The site on the bacterial ribosomal silencing factor RsfS posed a mixed chemical problem. Aromatic and aliphatic side chains lay beside loops rich in serine and aspartate, so a binder had to cover greasy surface without leaving buried polar groups unpaired.

Target sequence: MSEMAISMKEKVELIKKVMEDKKAKNIIDINVGLKSSIADYFVICTGNTNKTIQAIADELTEKMELENLKILSISGYRDANWILIDFGDIIVHVFDEDTRDFYRIEELWS

Starting nanobody (VHH): EVQLVESGGGLVQPGGSLRLSCAASGVSFRTLIMGWFRQAPGKGREFVATHVDRGGRVRTNYADSVKGRFTISRDNAGNSVYLQMNSLRAEDTAVYYCLFILTDSVTGDSPGYYWGQGTQVTVSS

The two are predicted to dock like this:
């Protein structure tokens, strides 16, 4: 048993706290497919500029690794209109406003 | 360019079965989530089922309305997803869309949500 294990909800809240600290907007979490047993969470936010979006992703990478939440992959970092960070059971989406409005992911999964 | 092609829809009587298929073509991708959604007339798209495979861990999720009747699966190559629909009911009538959430397997460039064109399922006596 790991002494460092934190719950899924605690991981989600830590991610949201990092987003808040980096001044992300419209921060939400969605329990995608949670109706019975195992759930993947989306945590979604908006950054104002490509550099802000990259900074949010950088801080998440650093802070979550300290909590043993390992990054499986990161996509879209260079263009930074949508960065997808795969933490395993949690997928983080950092959007610019236009891209978030286009895809409307929270409406699809809620 | 990535294209998703659904097939297998049709007209079926209540209690019948259909098997939907969705094949991805285009470029090499690492698929994060594969799923099925449906849209009945006058309604928004509704979640039906997802298949998530990350690092060998496979998870499936189903909407409560289809649990026990529908089964999502994928082929070994990971480029096709299937929806076996059994014990169909009139309320299952909808256009069914597959969804792939993909990342570029080579560089990790921009992710994408890719939808198929939809396939009609009509359950009517």

All structures and binding effects here were predicted, and none was measured. Numbering is sequential along each chain and follows no antibody scheme. Residues are the nanobody's unless attributed to RsfS, the target.

## Design 1: G108Y

Gly108 in CDR3 only grazed target Ile74, Ser75 and Gly76. With tyrosine there, the design scored level with the start, which remained the working design. The ring lay against target Ile74 and Tyr77, but this added contact brought no predicted benefit.

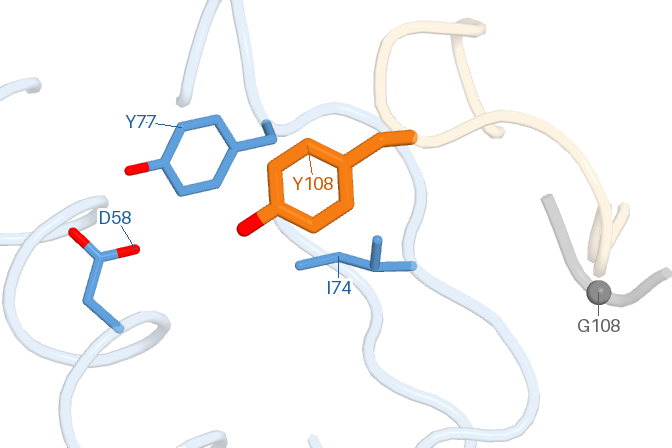
G108Y near target Ile74 and Tyr77, with the old binder laid onto the new pose (old side chain gray, new orange, target residues blue). In every panel, a dashed line is a polar contact in that particular model; a bond that most other predictions lack is treated as absent in the text.

## Design 2: S110A/P111I

In CDR3, Ser110 hydrogen-bonded to target Asp79, and Pro111 rested on target Ser75, Trp82 and Leu84. The double mutant scored below the working design and was dropped. No reliable pose emerged, so contacts could not explain the loss or assign it to either mutation.

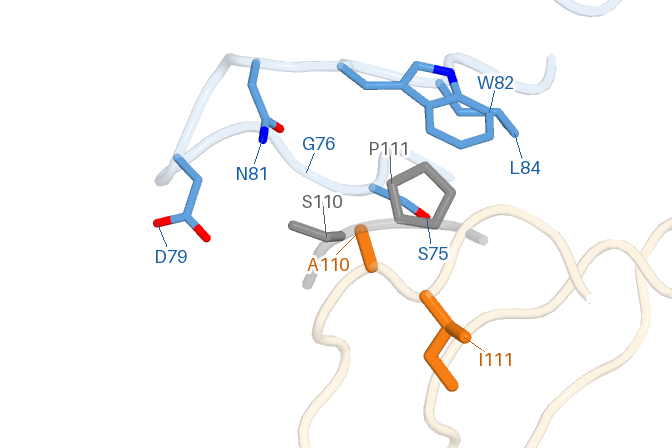
S110A/P111I laid onto the earlier pose, near target Asp79, Trp82 and Leu84.

## Design 3: R30Y/D109R

Arg30 in CDR1 hydrogen-bonded to target Ser73, while Asp109 in CDR3 formed a salt bridge with target Arg78 and a backbone hydrogen bond with target Gly76. The modelled interface was about as good as before, and neither mutation was kept. Tyr30 found no steady partner, and Arg109 retained only the backbone bond. New contacts elsewhere, including Phe47 against target Lys35, may have offset the losses.

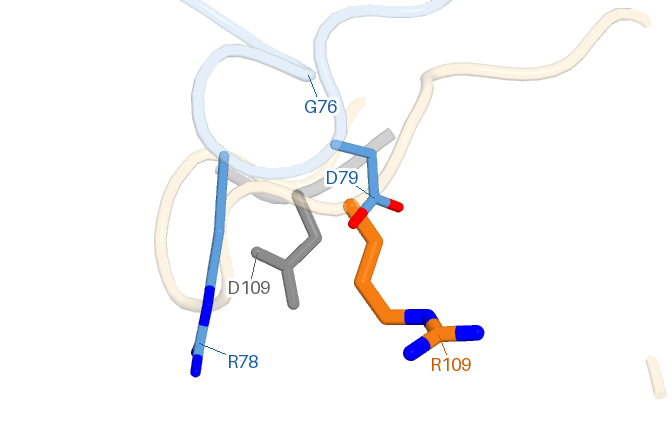
D109R with target Gly76, Arg78 and Asp79.

## Design 4: L99D

Leu99 in CDR3 lightly brushed target Leu108 and Trp109. Aspartate was expected neither to help nor to hurt, and leucine stayed. The pose shifted, setting Asp99 against target Trp109 and Ile101 against target Phe42 and Trp109, which perhaps compensated for placing a charge near nonpolar surface.

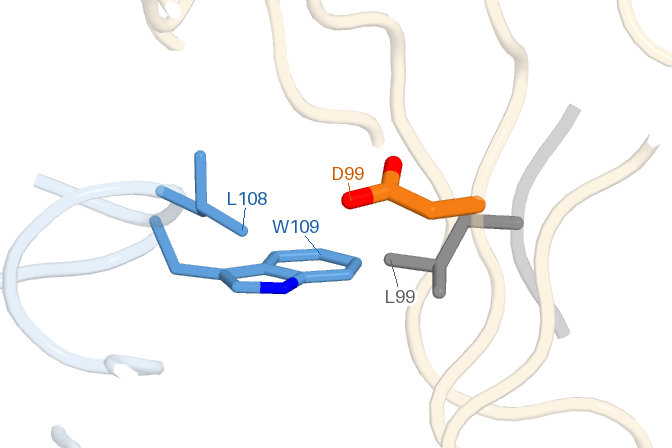
L99D beside target Leu108 and Trp109.

## Design 5: I101T/P111R

Ile101 in CDR3 just reached target Leu84, part of the patch under Pro111. Together the mutations were expected to hurt, and they were discarded. The complex could not be modelled with confidence. Polar side chains may have suited this patch poorly, though their separate effects were unknown.

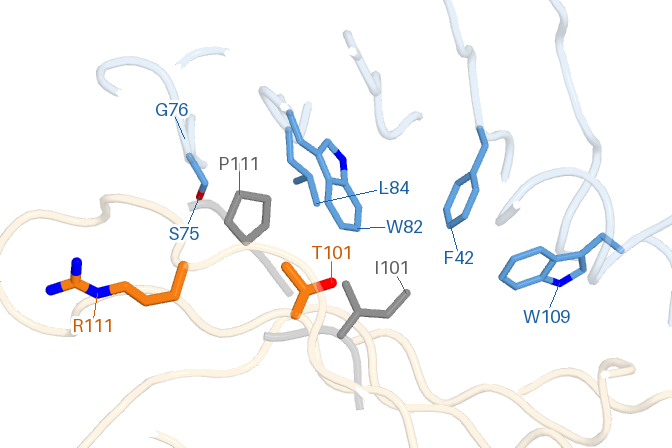
I101T/P111R with target Phe42, Trp82 and Leu84.

## Design 6: P111S

This design changed only Pro111, which covered target Ser75, Trp82 and Leu84. It scored below the working design and was set aside. Although no dependable pose was available, a small polar serine plausibly offered too little hydrophobic surface for that patch.

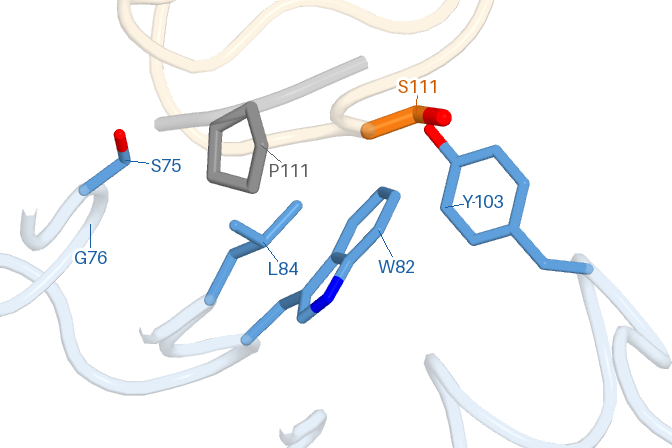
P111S laid onto the earlier pose, near target Ser75, Trp82 and Leu84.

## Design 7: V52S/Y113L

Val52 in CDR2 had no steady partner. Tyr113 in CDR3 lay against target Trp82, Tyr103, Ile105 and Leu108 and hydrogen-bonded to target Trp109. The modelled interface improved greatly, and this became the working design.

Leu113 still met target Trp82, Tyr103 and Ile105, while Ser52 grazed target Asp40 and Arg59 gained packing against that aspartate. Leucine may have fitted the aromatic patch more easily, or serine may have suited the polar loop. The contacts did not explain so large a gain, and neither mutation was tested alone.

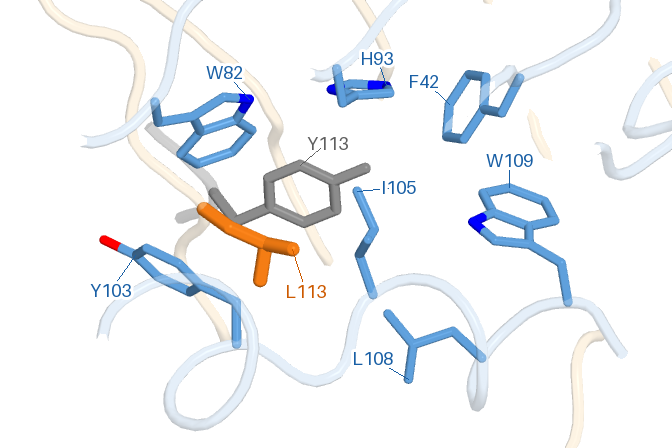
Y113L among target Trp82, Tyr103, Ile105, Leu108 and Trp109.

## Design 8: P111V

Pro111 still sat on target Ser75, Trp82 and Leu84. The valine design scored about the same as the working design and was not adopted. Val111 covered the same residues, suggesting that a compact nonpolar side chain mattered more here than the proline ring itself.

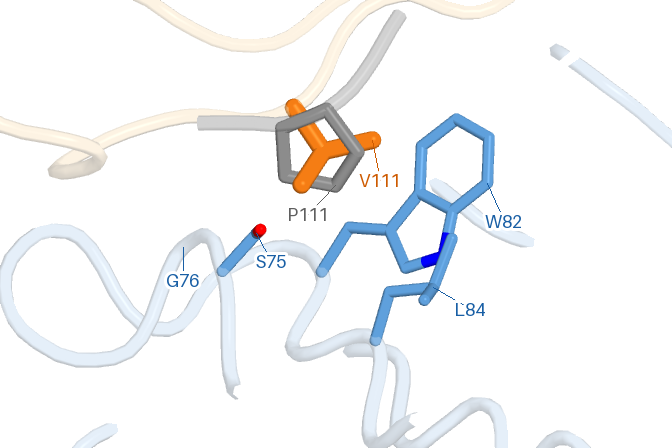
P111V with target Ser75, Trp82 and Leu84.

## Design 9: I33E

Ile33 in CDR1 leaned on target Phe42. Glutamate was expected to help, and it entered the working design.

In a shifted pose, Glu33 hydrogen-bonded to target Ser36 and Ser37, including the latter's backbone, and lay against target Ile38 and Trp109. Thr50 and His51 gained hydrogen bonds to the same loop. A carboxylate can accept bonds from both hydroxyls and backbone amides, which probably outweighed the hydrophobic contacts given up.

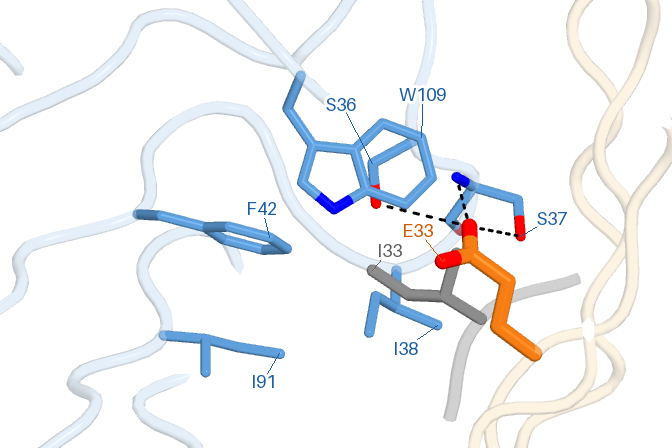
I33E with target Ser36, Ser37, Ile38 and Phe42.

## Design 10: T50S/D109E/L113F

Thr50 in CDR2 bonded to the backbone of target Lys35 and touched target Trp109. Asp109 paired backbones with target Gly76, and Leu113 met target Trp82 and Tyr103. The modelled interface deteriorated sharply, so the working design stood.

Glu109 made a salt bridge with target Arg78, and Phe113 added target Ile105 and Trp109. Ser50 kept its hydrogen bond, but both it and framework Phe37 lost contact with target Trp109. Disturbed packing around that tryptophan was a possible cause, though no single mutation could be blamed.

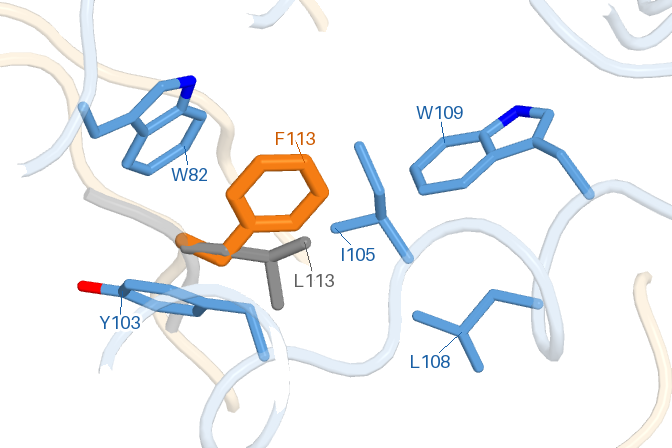
L113F among target Trp82, Tyr103, Ile105 and Trp109.

## Design 11: R30P/S52R/R54K

Arg30 only skimmed target Ser75. In CDR2, Ser52 hydrogen-bonded to the side chain and backbone of target Ser37, while Arg54 bonded to the backbone of target Ile38 and paired with target Asp86. The design scored far below the working design and was dropped.

Pro30 had no steady contact, Arg52 formed a salt bridge with target Asp40, and Lys54 merely brushed target Leu72 and Gly88. Both position 52 and Glu33 let go of target Ser37, a likely source of the combined loss.

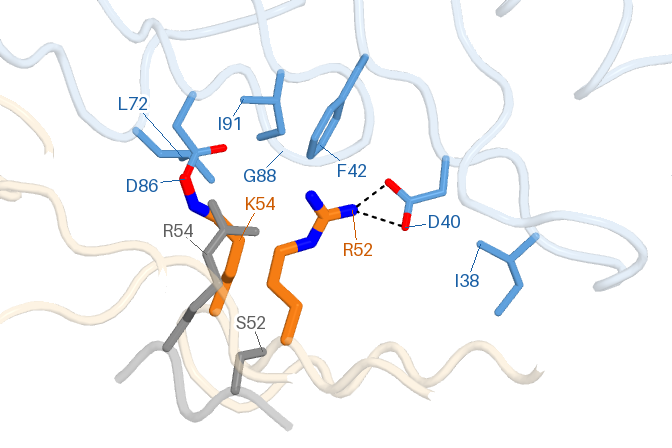
S52R/R54K with target Ile38, Asp40 and Asp86.

## Design 12: S52Y

Here Ser52, hydrogen-bonded to target Ser37, was replaced alone. Tyrosine was expected to hurt and was not kept. It rested on target Ser37 and Ile38 and bonded to target Asp86. Glu33 and His51 lost their bonds to target Ser37, although Thr50 gained some. The bulky ring probably disrupted a network that the small serine fitted.

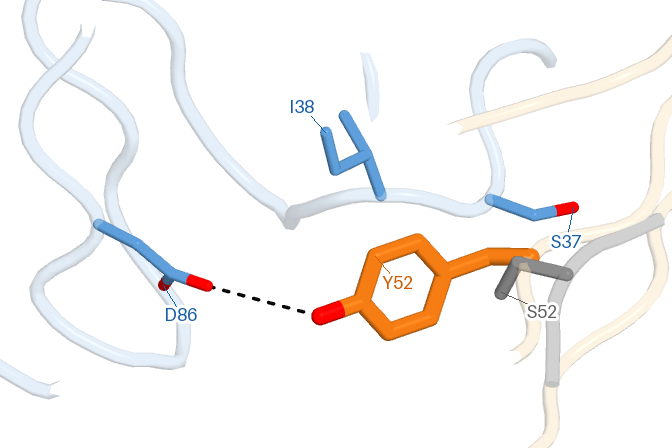
S52Y with target Ser37, Ile38 and Asp86.

## Design 13: M34S

Met34 in CDR1 made no lasting contact with RsfS. The design scored on a par with the working design, which kept methionine. Ser34 also stayed off the target, consistent with a position outside the interface, and the contact changes elsewhere apparently balanced out.

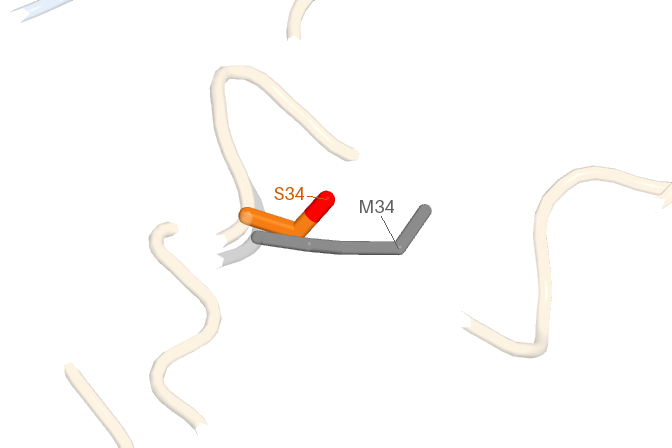
M34S, with no target residue close enough to be drawn.

## Design 14: R54K/I101L/P111V

Arg54 held target Asp86 and the backbone of target Ile38, Ile101 grazed target Trp109, and Pro111 covered target Ser75, Trp82 and Leu84. The modelled interface improved, and all three mutations joined the working design.

Lys54 kept both partners and added a bond to the backbone of target Gly88. Leu101 reached target Trp82, and Val111 preserved proline's contacts. Backbone pairing also changed, with Gly108 now bonded to target Gly76 and Asp109 to target Asp79. Because P111V alone had been neutral in an earlier background, the gain may have come from the other mutations or from the combination.

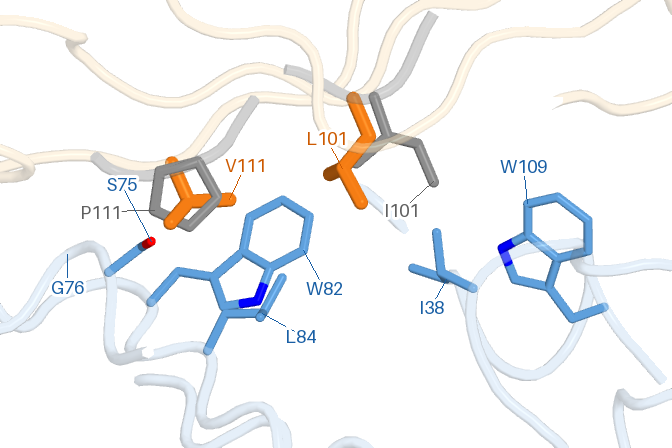
I101L/P111V with target Ser75, Trp82, Leu84 and Trp109.

## Design 15: R59D

Arg59 in CDR2 formed a salt bridge with target Asp40, bonded to the backbones of target Gly33 and Ala39, and touched target Ser37. The charge reversal scored below the working design, so arginine stayed. Asp59 kept only the contact with target Ser37. Its short acidic side chain could not donate hydrogen bonds to carbonyls and was probably repelled by target Asp40.

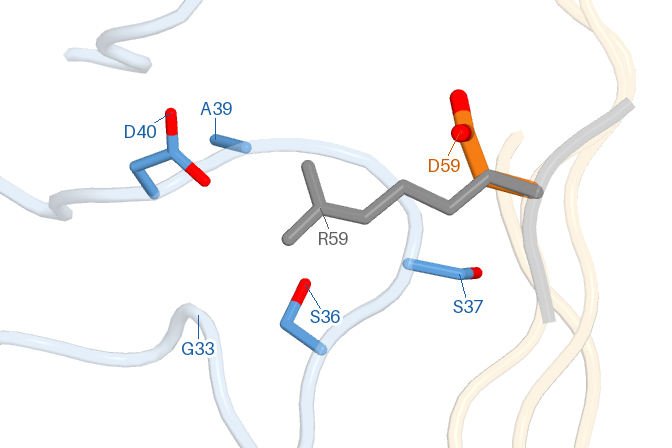
R59D with target Gly33, Ser37, Ala39 and Asp40.

## Design 16: E33I/S52I/V111P

Glu33 and Ser52 hydrogen-bonded to the target loop around Ser37, while Val111 lay on target Ser75, Trp82 and Leu84. These mutations were expected to hurt badly and were discarded.

The pose moved, with Ile33 turning to target Phe42 and Ile52 scarcely reaching target Val32 and Asp40. Pro111 matched valine's contacts, so removal of the loop's polar partners was the likelier cause.

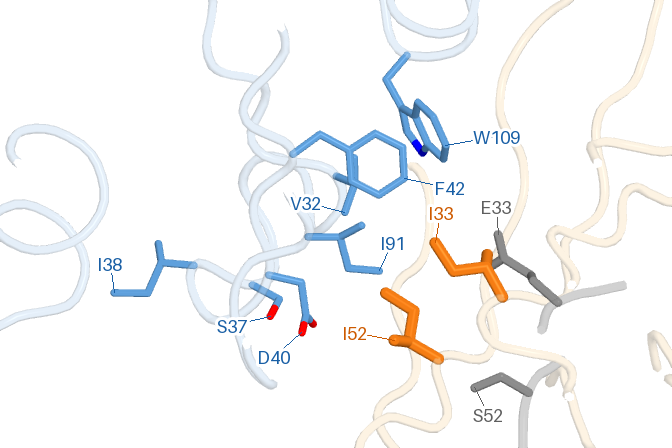
E33I/S52I with target Ser37, Asp40 and Phe42.

## Design 17: E33M/T50D/L101Q

Glu33 bonded to target Ser36, Ser37 and Ile38, Thr50 met target Lys35 and Trp109, and Leu101 rested on target Trp82. The modelled interface deteriorated greatly, and none of the mutations was kept.

Met33 touched target Ile38 and Trp109 without hydrogen bonding, and Gln101 made only glancing contacts. Asp50 bonded to target Ser37, but apparently could not make up for the lost glutamate bonds and nonpolar packing. The individual costs were not separated.

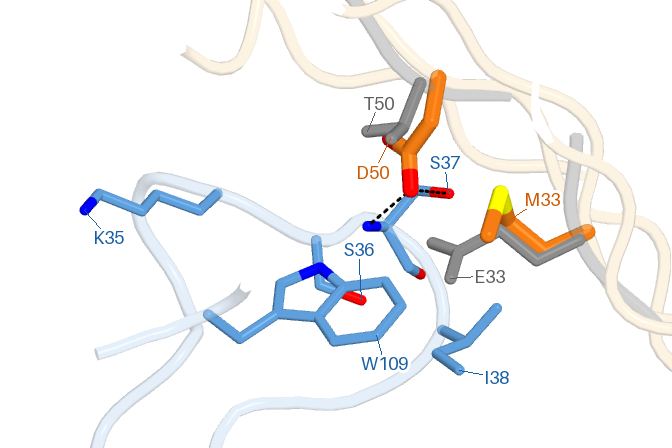
E33M/T50D with target Lys35, Ser36, Ser37 and Trp109.

## What the predictions favored

Design 14 was the best overall. It carried I33E/V52S/R54K/I101L/P111V/Y113L, scored far above the start and had a confidently predicted interface.

Final sequence: EVQLVESGGGLVQPGGSLRLSCAASGVSFRTLEMGWFRQAPGKGREFVATHSDKGGRVRTNYADSVKGRFTISRDNAGNSVYLQMNSLRAEDTAVYYCLFLLTDSVTGDSVGLYWGQGTQVTVSS

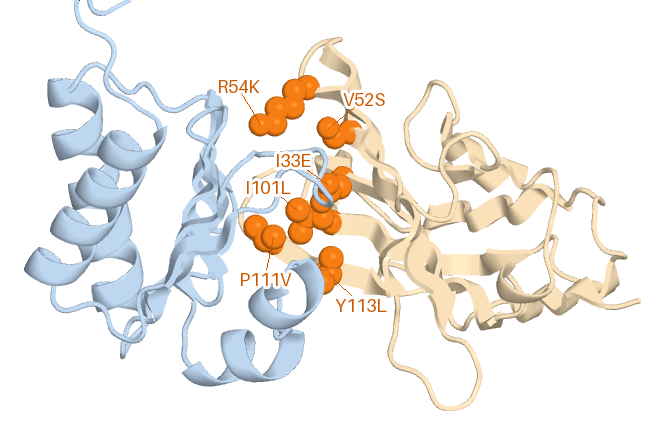
The whole final complex, with RsfS pale blue, the nanobody pale orange and side chains that differ from the start as orange spheres.

Along the target loop from Gly33 to Asp40, the predictions favored hydrogen-bonding partners: a carboxylate at nanobody position 33, a small hydroxyl at 52 and a long cationic donor at 59, supported by Thr50, the His51 backbone and framework Asn61. At 54, either arginine or lysine could pair with target Asp86.

Over target Trp82, Leu84 and Tyr103, they favored moderately sized aliphatic side chains, with leucine at nanobody positions 101 and 113 and valine or proline at 111, although both leucines arrived alongside other mutations. Phe37, Leu99 and Trp115 covered the patch formed by target Leu108 and Trp109. Nanobody positions 30, 34, 99, 108 and 109 each tolerated a substitution.

The predictions argued against bulk at nanobody position 52, an acid at 59 and polar residues at 111, and against combinations that put a nonpolar residue at 33. Extra aromatic contacts or a new salt bridge did not ensure better predicted binding, especially when the bonds around target Ser37 were disturbed.